The target is a protein from Myxococcia containing a NifU C-terminal domain, associated with iron-sulfur cluster assembly; the sequence here may be just that domain. Its binding site spans helices and neighbouring loops.

Target sequence: MTGDNETRRRLEAALDRLRPGLLRDGGNAELLGVGADGTVKLEMQGACATCPAQAVTLRHAVEPLLREAVPSVSAVVPVSGDPTPLDI

Starting nanobody: QVQLQESGGGLVQPGGSLRLSCAASGRISSISESSWFRQAPGKEREFVAVAISFLGRSFYADSVQGRFTVSRDDAKNTVYLQMNSLKPEDTAVYYCAINARRLGGRWRAYWGQGTQVTVSA

Computed backbone of the complex, before any changes:
């Protein structure tokens, strides 16, 4: 966890570059965490949570930006609303 | 209630062009994303193009890059897909989708019913 604060800070700074546009459109993305495998989890909010092409936005706009800030980022995974319980 | 209606599909020869339109009816206060998807018989629906409002940018599937252009007319609440240099592989039902908010409402994805595009000699 000790190294995670700097990594999180760098990811938040990178996300802040998108936030003026996101907030203007009534959306946002909140950083939930970074896994040891380089997976970044984002909570997609508002307009961002319901986009039909969300995966394209994450892959082509968000992921490259985050990888510039933290080269070990391997993927960006969205989370919208409450997760489904594990026992289906 | 918001409804989307696609138009402009049809039969065209390889190398030809079509322009699809997607008109949104109802009380829309803002649109954050306008996109096109397509589905050929027996295949899964696939992404074609998106215009993303907060980026001011558009993205395309590799298979249509350089041939298709998405655009919007916000005054008419209409989304367009210009399709050039059409190939038989582009044959599919094309669906318009938008992410939009009604006045006083929540953000929701809305989908059209689809328009058939057939490219054959």

Residues are numbered sequentially along each chain, without an antibody scheme. All structures and changes in binding described here are predictions, and none has been measured.

At the start, the binder's Phe37, Ala97, Ala109 and Trp111 gather around target Pro52. CDR2 lies against helical target residues including Asp25 and Thr57, while Asn99 of CDR3 hydrogen-bonds beside that proline. Each mutant is made from, and compared with, the best design so far, called the parent.

## Position 99

What does proline do in place of the binder's Asn99? Predicted binding is weaker, and the parent stays. The asparagine hydrogen-bonds to target Thr50 and the Ala47 backbone, and rests against Cys51 and Pro52. Proline has no polar side chain to make such bonds, a likely cause, although the mutant cannot be placed reliably on the target.

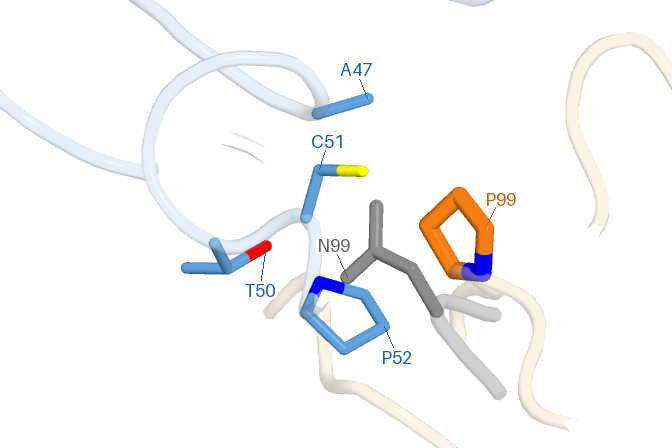
Proline (new, orange) in place of binder Asn99 (old, gray), with target Ala47, Thr50, Cys51 and Pro52 in blue. In every panel, a dashed line is a polar contact in that particular model; only those that persist from model to model count as bonds in the text.

## Positions 54, 59 and 99

What if the binder has alanine in place of Phe54, serine in place of Phe59 and histidine in place of Asn99? This mutant scores below the parent. Its pose is uncertain, but it gives up the rings covering target Gly21, Leu22, Val56 and His60, along with the hydrogen-bonding amide. Any of these losses could matter.

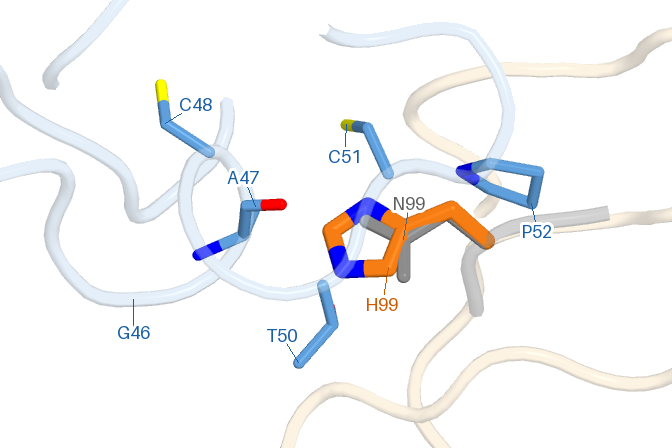
Histidine in place of binder Asn99, laid onto the parent's pose near target Ala47, Thr50 and Pro52.

## Positions 52, 55 and 59

How does CDR2 take tyrosine in place of Ile52, valine in place of Leu55 and isoleucine in place of Phe59? Predicted binding is stronger, and this mutant becomes the parent. Tyrosine keeps the packing against target Thr57 and adds a hydrogen bond, suiting a residue with both a methyl and a hydroxyl group. Isoleucine still covers target Val56 and His60, while valine lets go of target Ala61.

Elsewhere, binder Ser32 gains a hydrogen bond to the target's Asp25 backbone, and binder Arg101 and Arg106 reach target Pro85 and Pro83 respectively. Binder Glu33 leaves target Ala53, and binder Phe54 leaves target Leu22. The gains apparently outweigh the losses, but no one substitution can be credited.

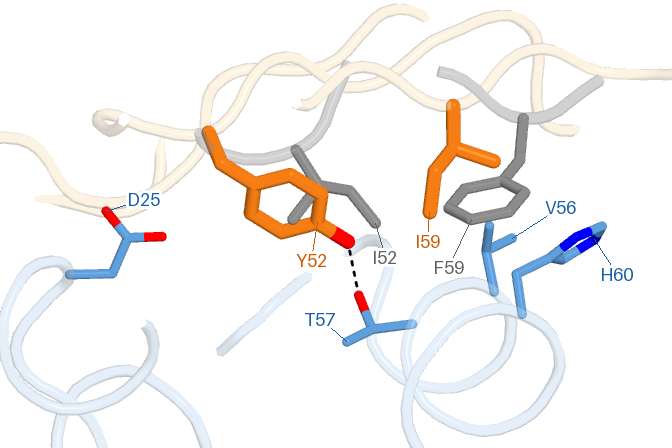
Isoleucine in place of binder Phe59 and tyrosine in place of Ile52, with target Asp25, Val56, Thr57 and His60.

## Positions 33, 53 and 97

What about valine in place of the binder's Glu33, alanine in place of Ser53 and phenylalanine in place of Ala97? The combination is predicted to be very damaging, and no dependable pose emerges. Alanine lacks the hydroxyl that bonds to target Asp25, valine changes the group touching target Cys51, and phenylalanine may be too large beside target Pro52.

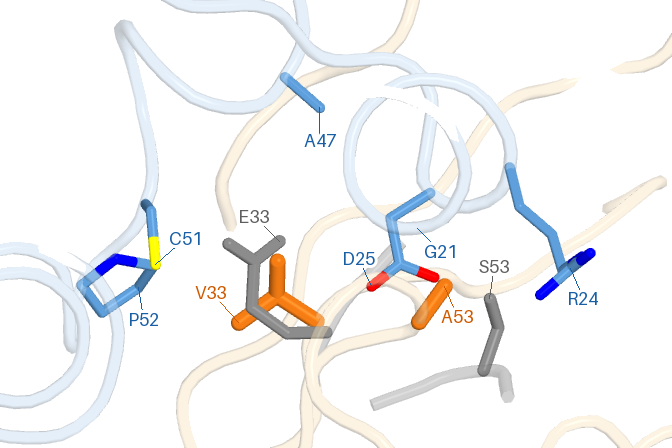
Alanine in place of binder Ser53 and valine in place of Glu33, overlaid on the parent's pose near target Asp25 and Cys51.

## Position 106

How does proline fare in place of the binder's Arg106? It scores below the parent. Arginine lies against target Pro83, and proline both shortens the reach and restricts the CDR3 backbone. Either could be responsible, as the mutant's placement is unresolved.

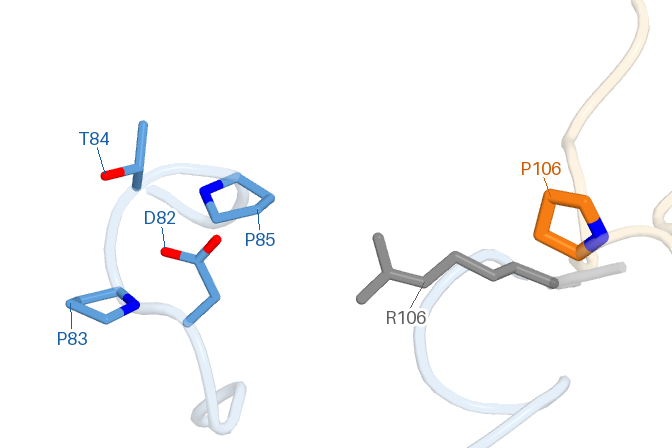
Proline in place of binder Arg106, beside target Asp82 through Pro85.

## Positions 32 and 54

What follows from aspartate in place of the binder's Ser32 and tyrosine in place of Phe54? Predicted binding is much weaker. Serine bonds to the backbone of target Asp25, so aspartate would bring like charges together. Tyrosine adds a hydroxyl to the ring resting on target Gly21. Repulsion is plausible, but the pose is unreliable and the effects cannot be separated.

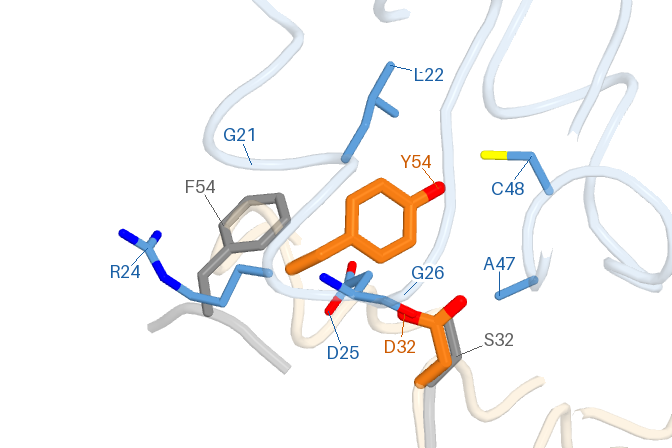
Tyrosine in place of binder Phe54 and aspartate in place of Ser32, set on the parent's pose near target Gly21 and Asp25.

## Position 32

And leucine alone in place of the binder's Ser32? This mutant scores far below the parent. Leucine cannot supply the hydroxyl that bonds to target Asp25's backbone, and it needs more room. That suggests a spot suited to a small polar residue, though there is no trustworthy structure to confirm it.

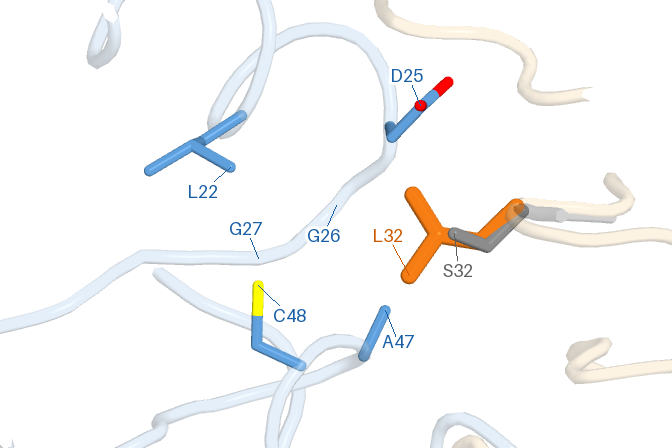
Leucine in place of binder Ser32, superimposed on the parent's pose near target Asp25, Gly26 and Ala47.

## Position 101

What is the effect of tyrosine in place of the binder's Arg101? It is predicted to be severely damaging. The flexible arginine leans on target Pro85, which a rigid ring may not manage. The new contacts are uncertain, and the old one hardly explains so large a drop.

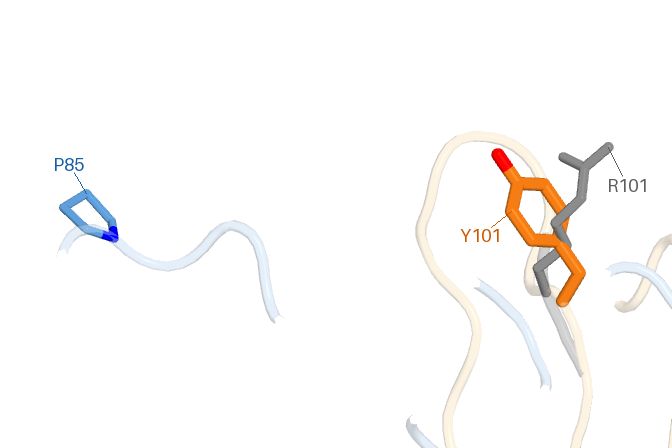
Tyrosine in place of binder Arg101, with target Pro85.

## Positions 50 and 106

How does the binder respond to leucine in place of Val50 and lysine in place of Arg106? Its predicted binding is weaker. Leucine touches target Ala53 as valine does, but lysine loses hold of target Pro83 despite keeping the positive charge. Binder Ser32 also loses its bond to target Asp25. New contacts, including a hydrogen bond from binder Arg57 to the target's His60 backbone, seem not to compensate.

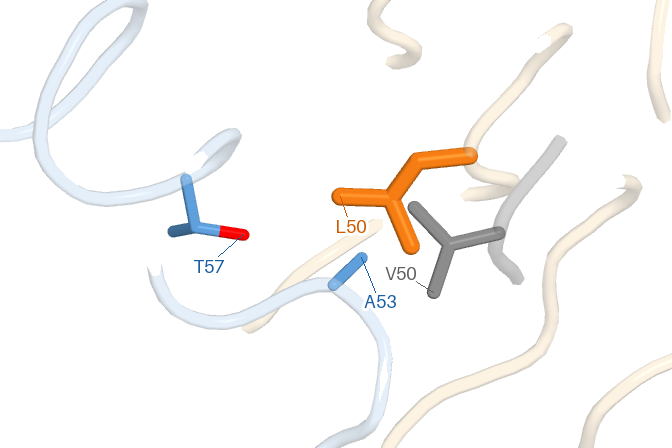
Leucine in place of binder Val50, near target Ala53 and Thr57.

## Position 33

Does glutamine in place of the binder's Glu33 make a difference? It is predicted to be advantageous and is carried forward. Both side chains sit against target Cys51, so the contacts do not explain the gain. Glutamine has nearly the same shape without the charge, and may simply cost less to bury at the interface.

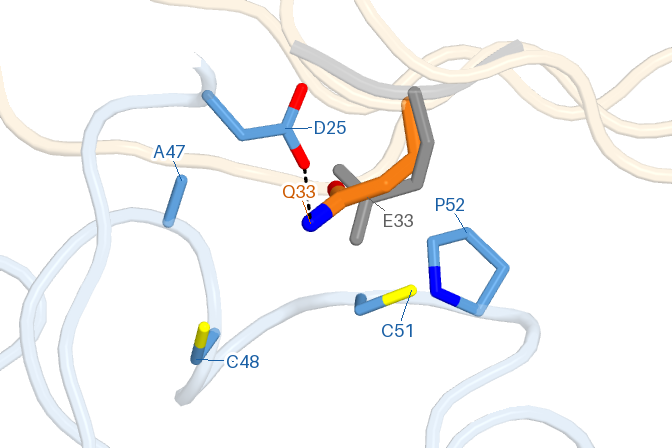
Glutamine in place of binder Glu33, with target Asp25, Ala47 and Cys51.

## Position 104

What happens with serine in place of the binder's Gly104? The mutant scores below its parent. Neither residue steadily touches the target, yet binder Arg101 parts from target Pro85, and target Pro83 loses its contact with binder Arg106 and its backbone hydrogen bond with binder Trp107. Glycine probably allows a CDR3 shape that positions these neighbours.

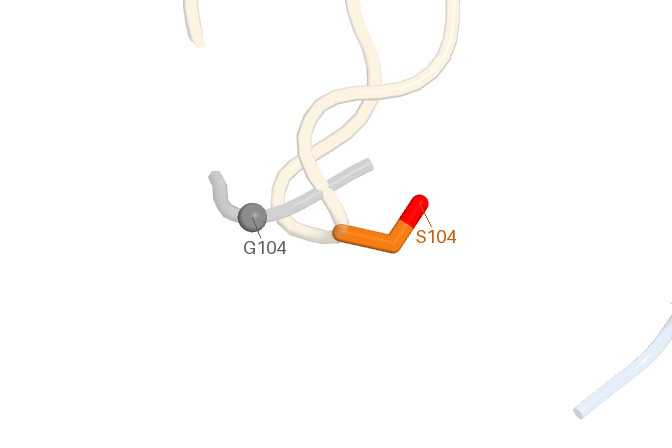
Serine in place of binder Gly104, with no target residue near enough to draw.

## Positions 50, 99 and 106

What comes of leucine in place of the binder's Val50, proline in place of Asn99 and glutamate in place of Arg106? Predicted binding is far weaker. Leucine still meets target Ala53. Proline sits against target Cys51 and Pro52 but lacks the asparagine's hydrogen bonds. Glutamate makes no lasting contact, perhaps repelled by target Asp82, and binder Trp107 loses its backbone bond to target Pro83. The damage may therefore have several sources.

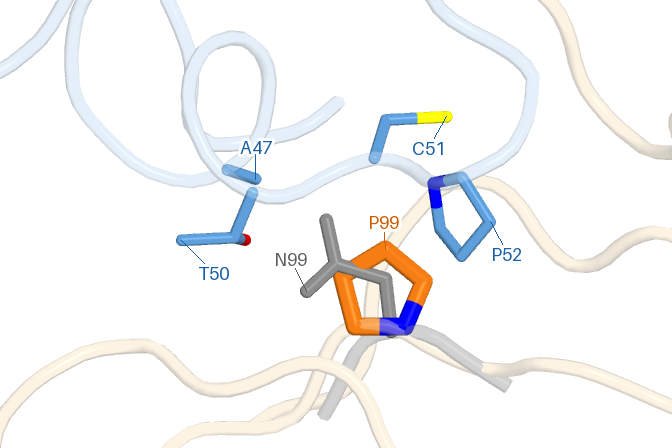
Proline in place of binder Asn99, among target Ala47, Thr50, Cys51 and Pro52.

## Positions 32, 52 and 108

Where does the binder stand with aspartate in place of Ser32, histidine in place of Tyr52 and serine in place of Arg108? It scores far below the parent, with no clear pose. Aspartate again risks repelling target Asp25, and histidine may be too short to reproduce tyrosine's bond to target Thr57. The arginine only grazes target Thr50, so it has little direct contact to lose.

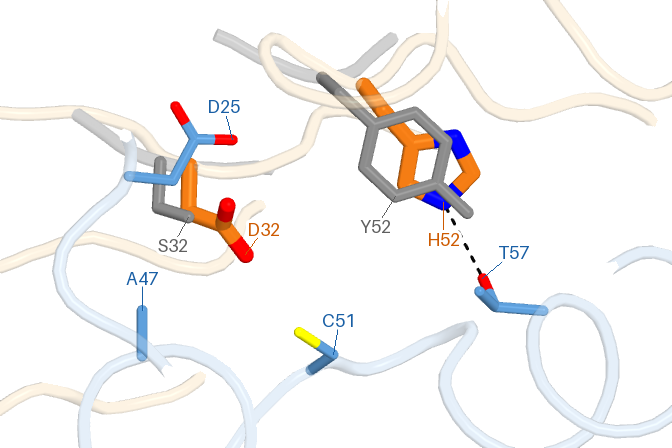
Aspartate in place of binder Ser32 and histidine in place of Tyr52, near target Asp25 and Thr57.

## Positions 53 and 57

What do arginine in place of the binder's Ser53 and methionine in place of Arg57 bring? Predicted binding is stronger, making this the new parent. Binder Arg53 keeps a backbone hydrogen bond to target Asp25, although the serine's side-chain bonds to target Arg24 and Asp25 are gone. Methionine settles against target Ala61, a nonpolar residue that the old arginine only brushes.

Binder Val55 now meets target Gly21 and Leu22, and binder Gln33 bonds to the target's Ala47 backbone. Closer nonpolar packing may outweigh the lost bonds, though the gain belongs to the pair.

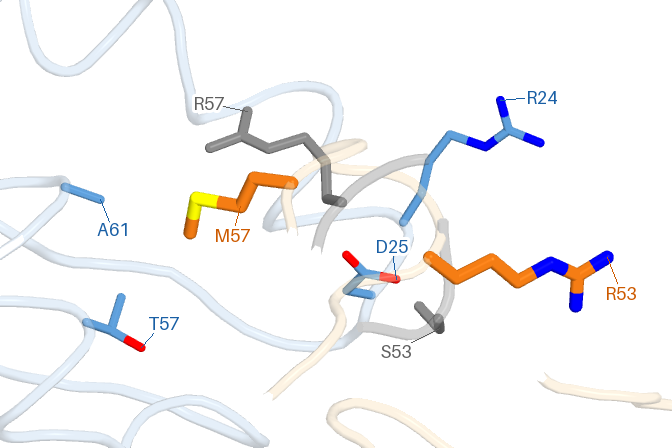
Arginine in place of binder Ser53 and methionine in place of Arg57, with target Arg24, Asp25, Thr57 and Ala61.

## Positions 55, 106 and 108

How about leucine in place of the binder's Val55, threonine in place of Arg106 and tyrosine in place of Arg108? Together they are predicted to be highly damaging. Leucine extends the packing to target Leu18, and tyrosine merely skims target Thr50. Threonine touches target Pro85 but gives up the arginine's packing on Pro83 and the salt bridge it makes with Asp82 in this parent. That loss may contribute, as may binder Gln33 losing its bond to target Ala47.

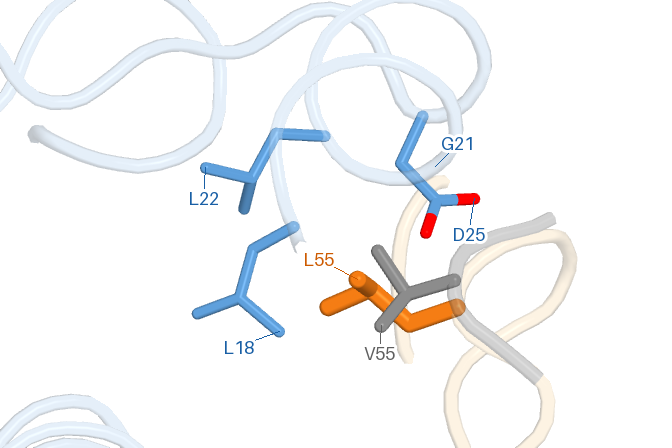
Leucine in place of binder Val55, beside target Leu18, Gly21, Leu22 and Asp25.

## Positions 59 and 99

What results from valine in place of the binder's Ile59 and leucine in place of Asn99? Predicted binding is much weaker, and the pose is in doubt. Valine offers less surface to target Val56, Thr57 and His60. Leucine is close to asparagine in size but cannot make its side-chain hydrogen bonds, consistent with a need for the amide.

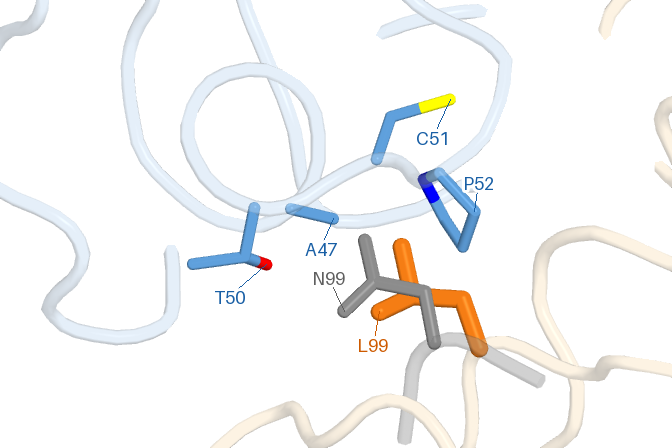
Leucine in place of binder Asn99, with target Ala47, Thr50, Cys51 and Pro52.

## Position 54

How does arginine do in place of the binder's Phe54? It scores below the parent. The ring covers target Gly21, Arg24 and Asp25, whereas arginine only brushes the latter two and loses the backbone bond to Asp25. Binder Val55 also slips off target Gly21 and Leu22, though binder Tyr52 and Arg53 gain contacts. A flat ring probably fits better over the helix surface left open by glycine.

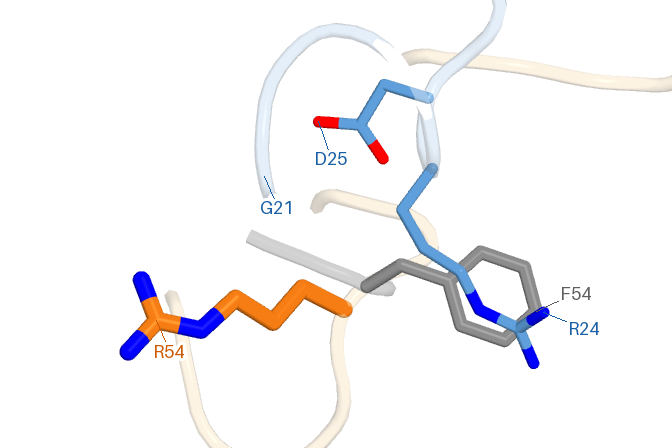
Arginine in place of binder Phe54, near target Gly21, Arg24 and Asp25.

## Positions 32, 55 and 109

What if the binder carries phenylalanine in place of Ser32, histidine in place of Val55 and serine in place of Ala109? Predicted binding is far weaker. Phenylalanine spreads over target Leu22, Asp25, Ala47, Cys48 and Cys51 but forfeits the hydrogen bond to Asp25. Histidine loses valine's packing and its backbone bond to target Asp25, while the new serine still touches target Pro52. Broader contact at one position does not ensure a better prediction.

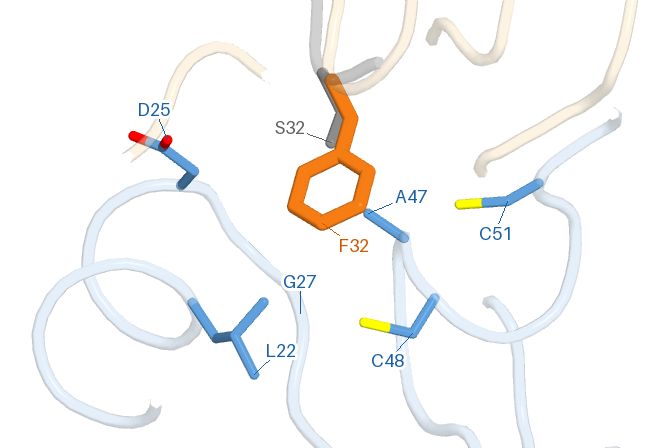
Phenylalanine in place of binder Ser32, among target Leu22, Asp25, Ala47, Cys48 and Cys51.

## The resulting design

Which design comes out best? It is the one carrying Gln33, Tyr52, Arg53, Val55, Met57 and Ile59. It scores far above the starting nanobody, with moderate confidence in its predicted interface.

Its sequence: QVQLQESGGGLVQPGGSLRLSCAASGRISSISQSSWFRQAPGKEREFVAVAYRFVGMSIYADSVQGRFTVSRDDAKNTVYLQMNSLKPEDTAVYYCAINARRLGGRWRAYWGQGTQVTVSA

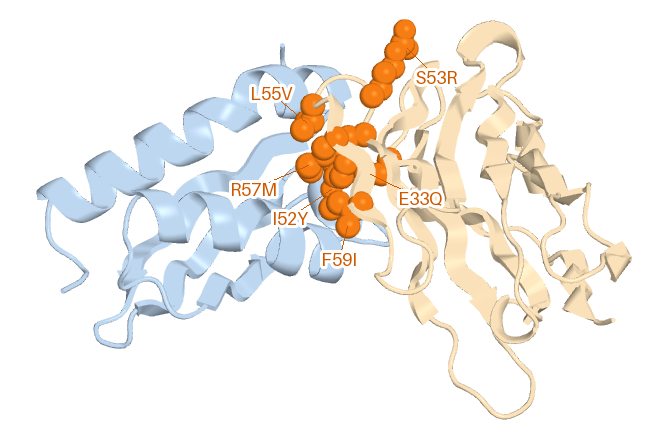
The whole complex, with the target pale blue, the binder pale orange and side chains that differ from the start as orange spheres.

What does this target want from a binder? The predictions favor neutral polar side chains at the centre: binder Ser32 for the backbone of target Asp25, binder Gln33 and Asn99 for the backbone of target Ala47, and the same asparagine for target Thr50. Alongside, binder Phe37, Phe47, Val50, Ala97 and Ala109 give target Pro52 and Ala53 a nonpolar setting.

Along the helices, they favor aromatic or nonpolar CDR2 side chains: Phe54 and Val55 over target Gly21, Met57 on target Ala61, Ile59 on target Val56 and His60, and Tyr52 bonded to target Thr57. The backbone of binder residues 53 to 55 holds target Asp25. In CDR3, they favor keeping Arg101, Arg106 and Trp107 against the target loop from Asp82 to Pro85, with binder Gly104 apparently permitting the fit.

The predictions argue against bulk or negative charge at binder position 32, and against replacing the binder's Phe54, Asn99, Arg101, Gly104 or Arg106.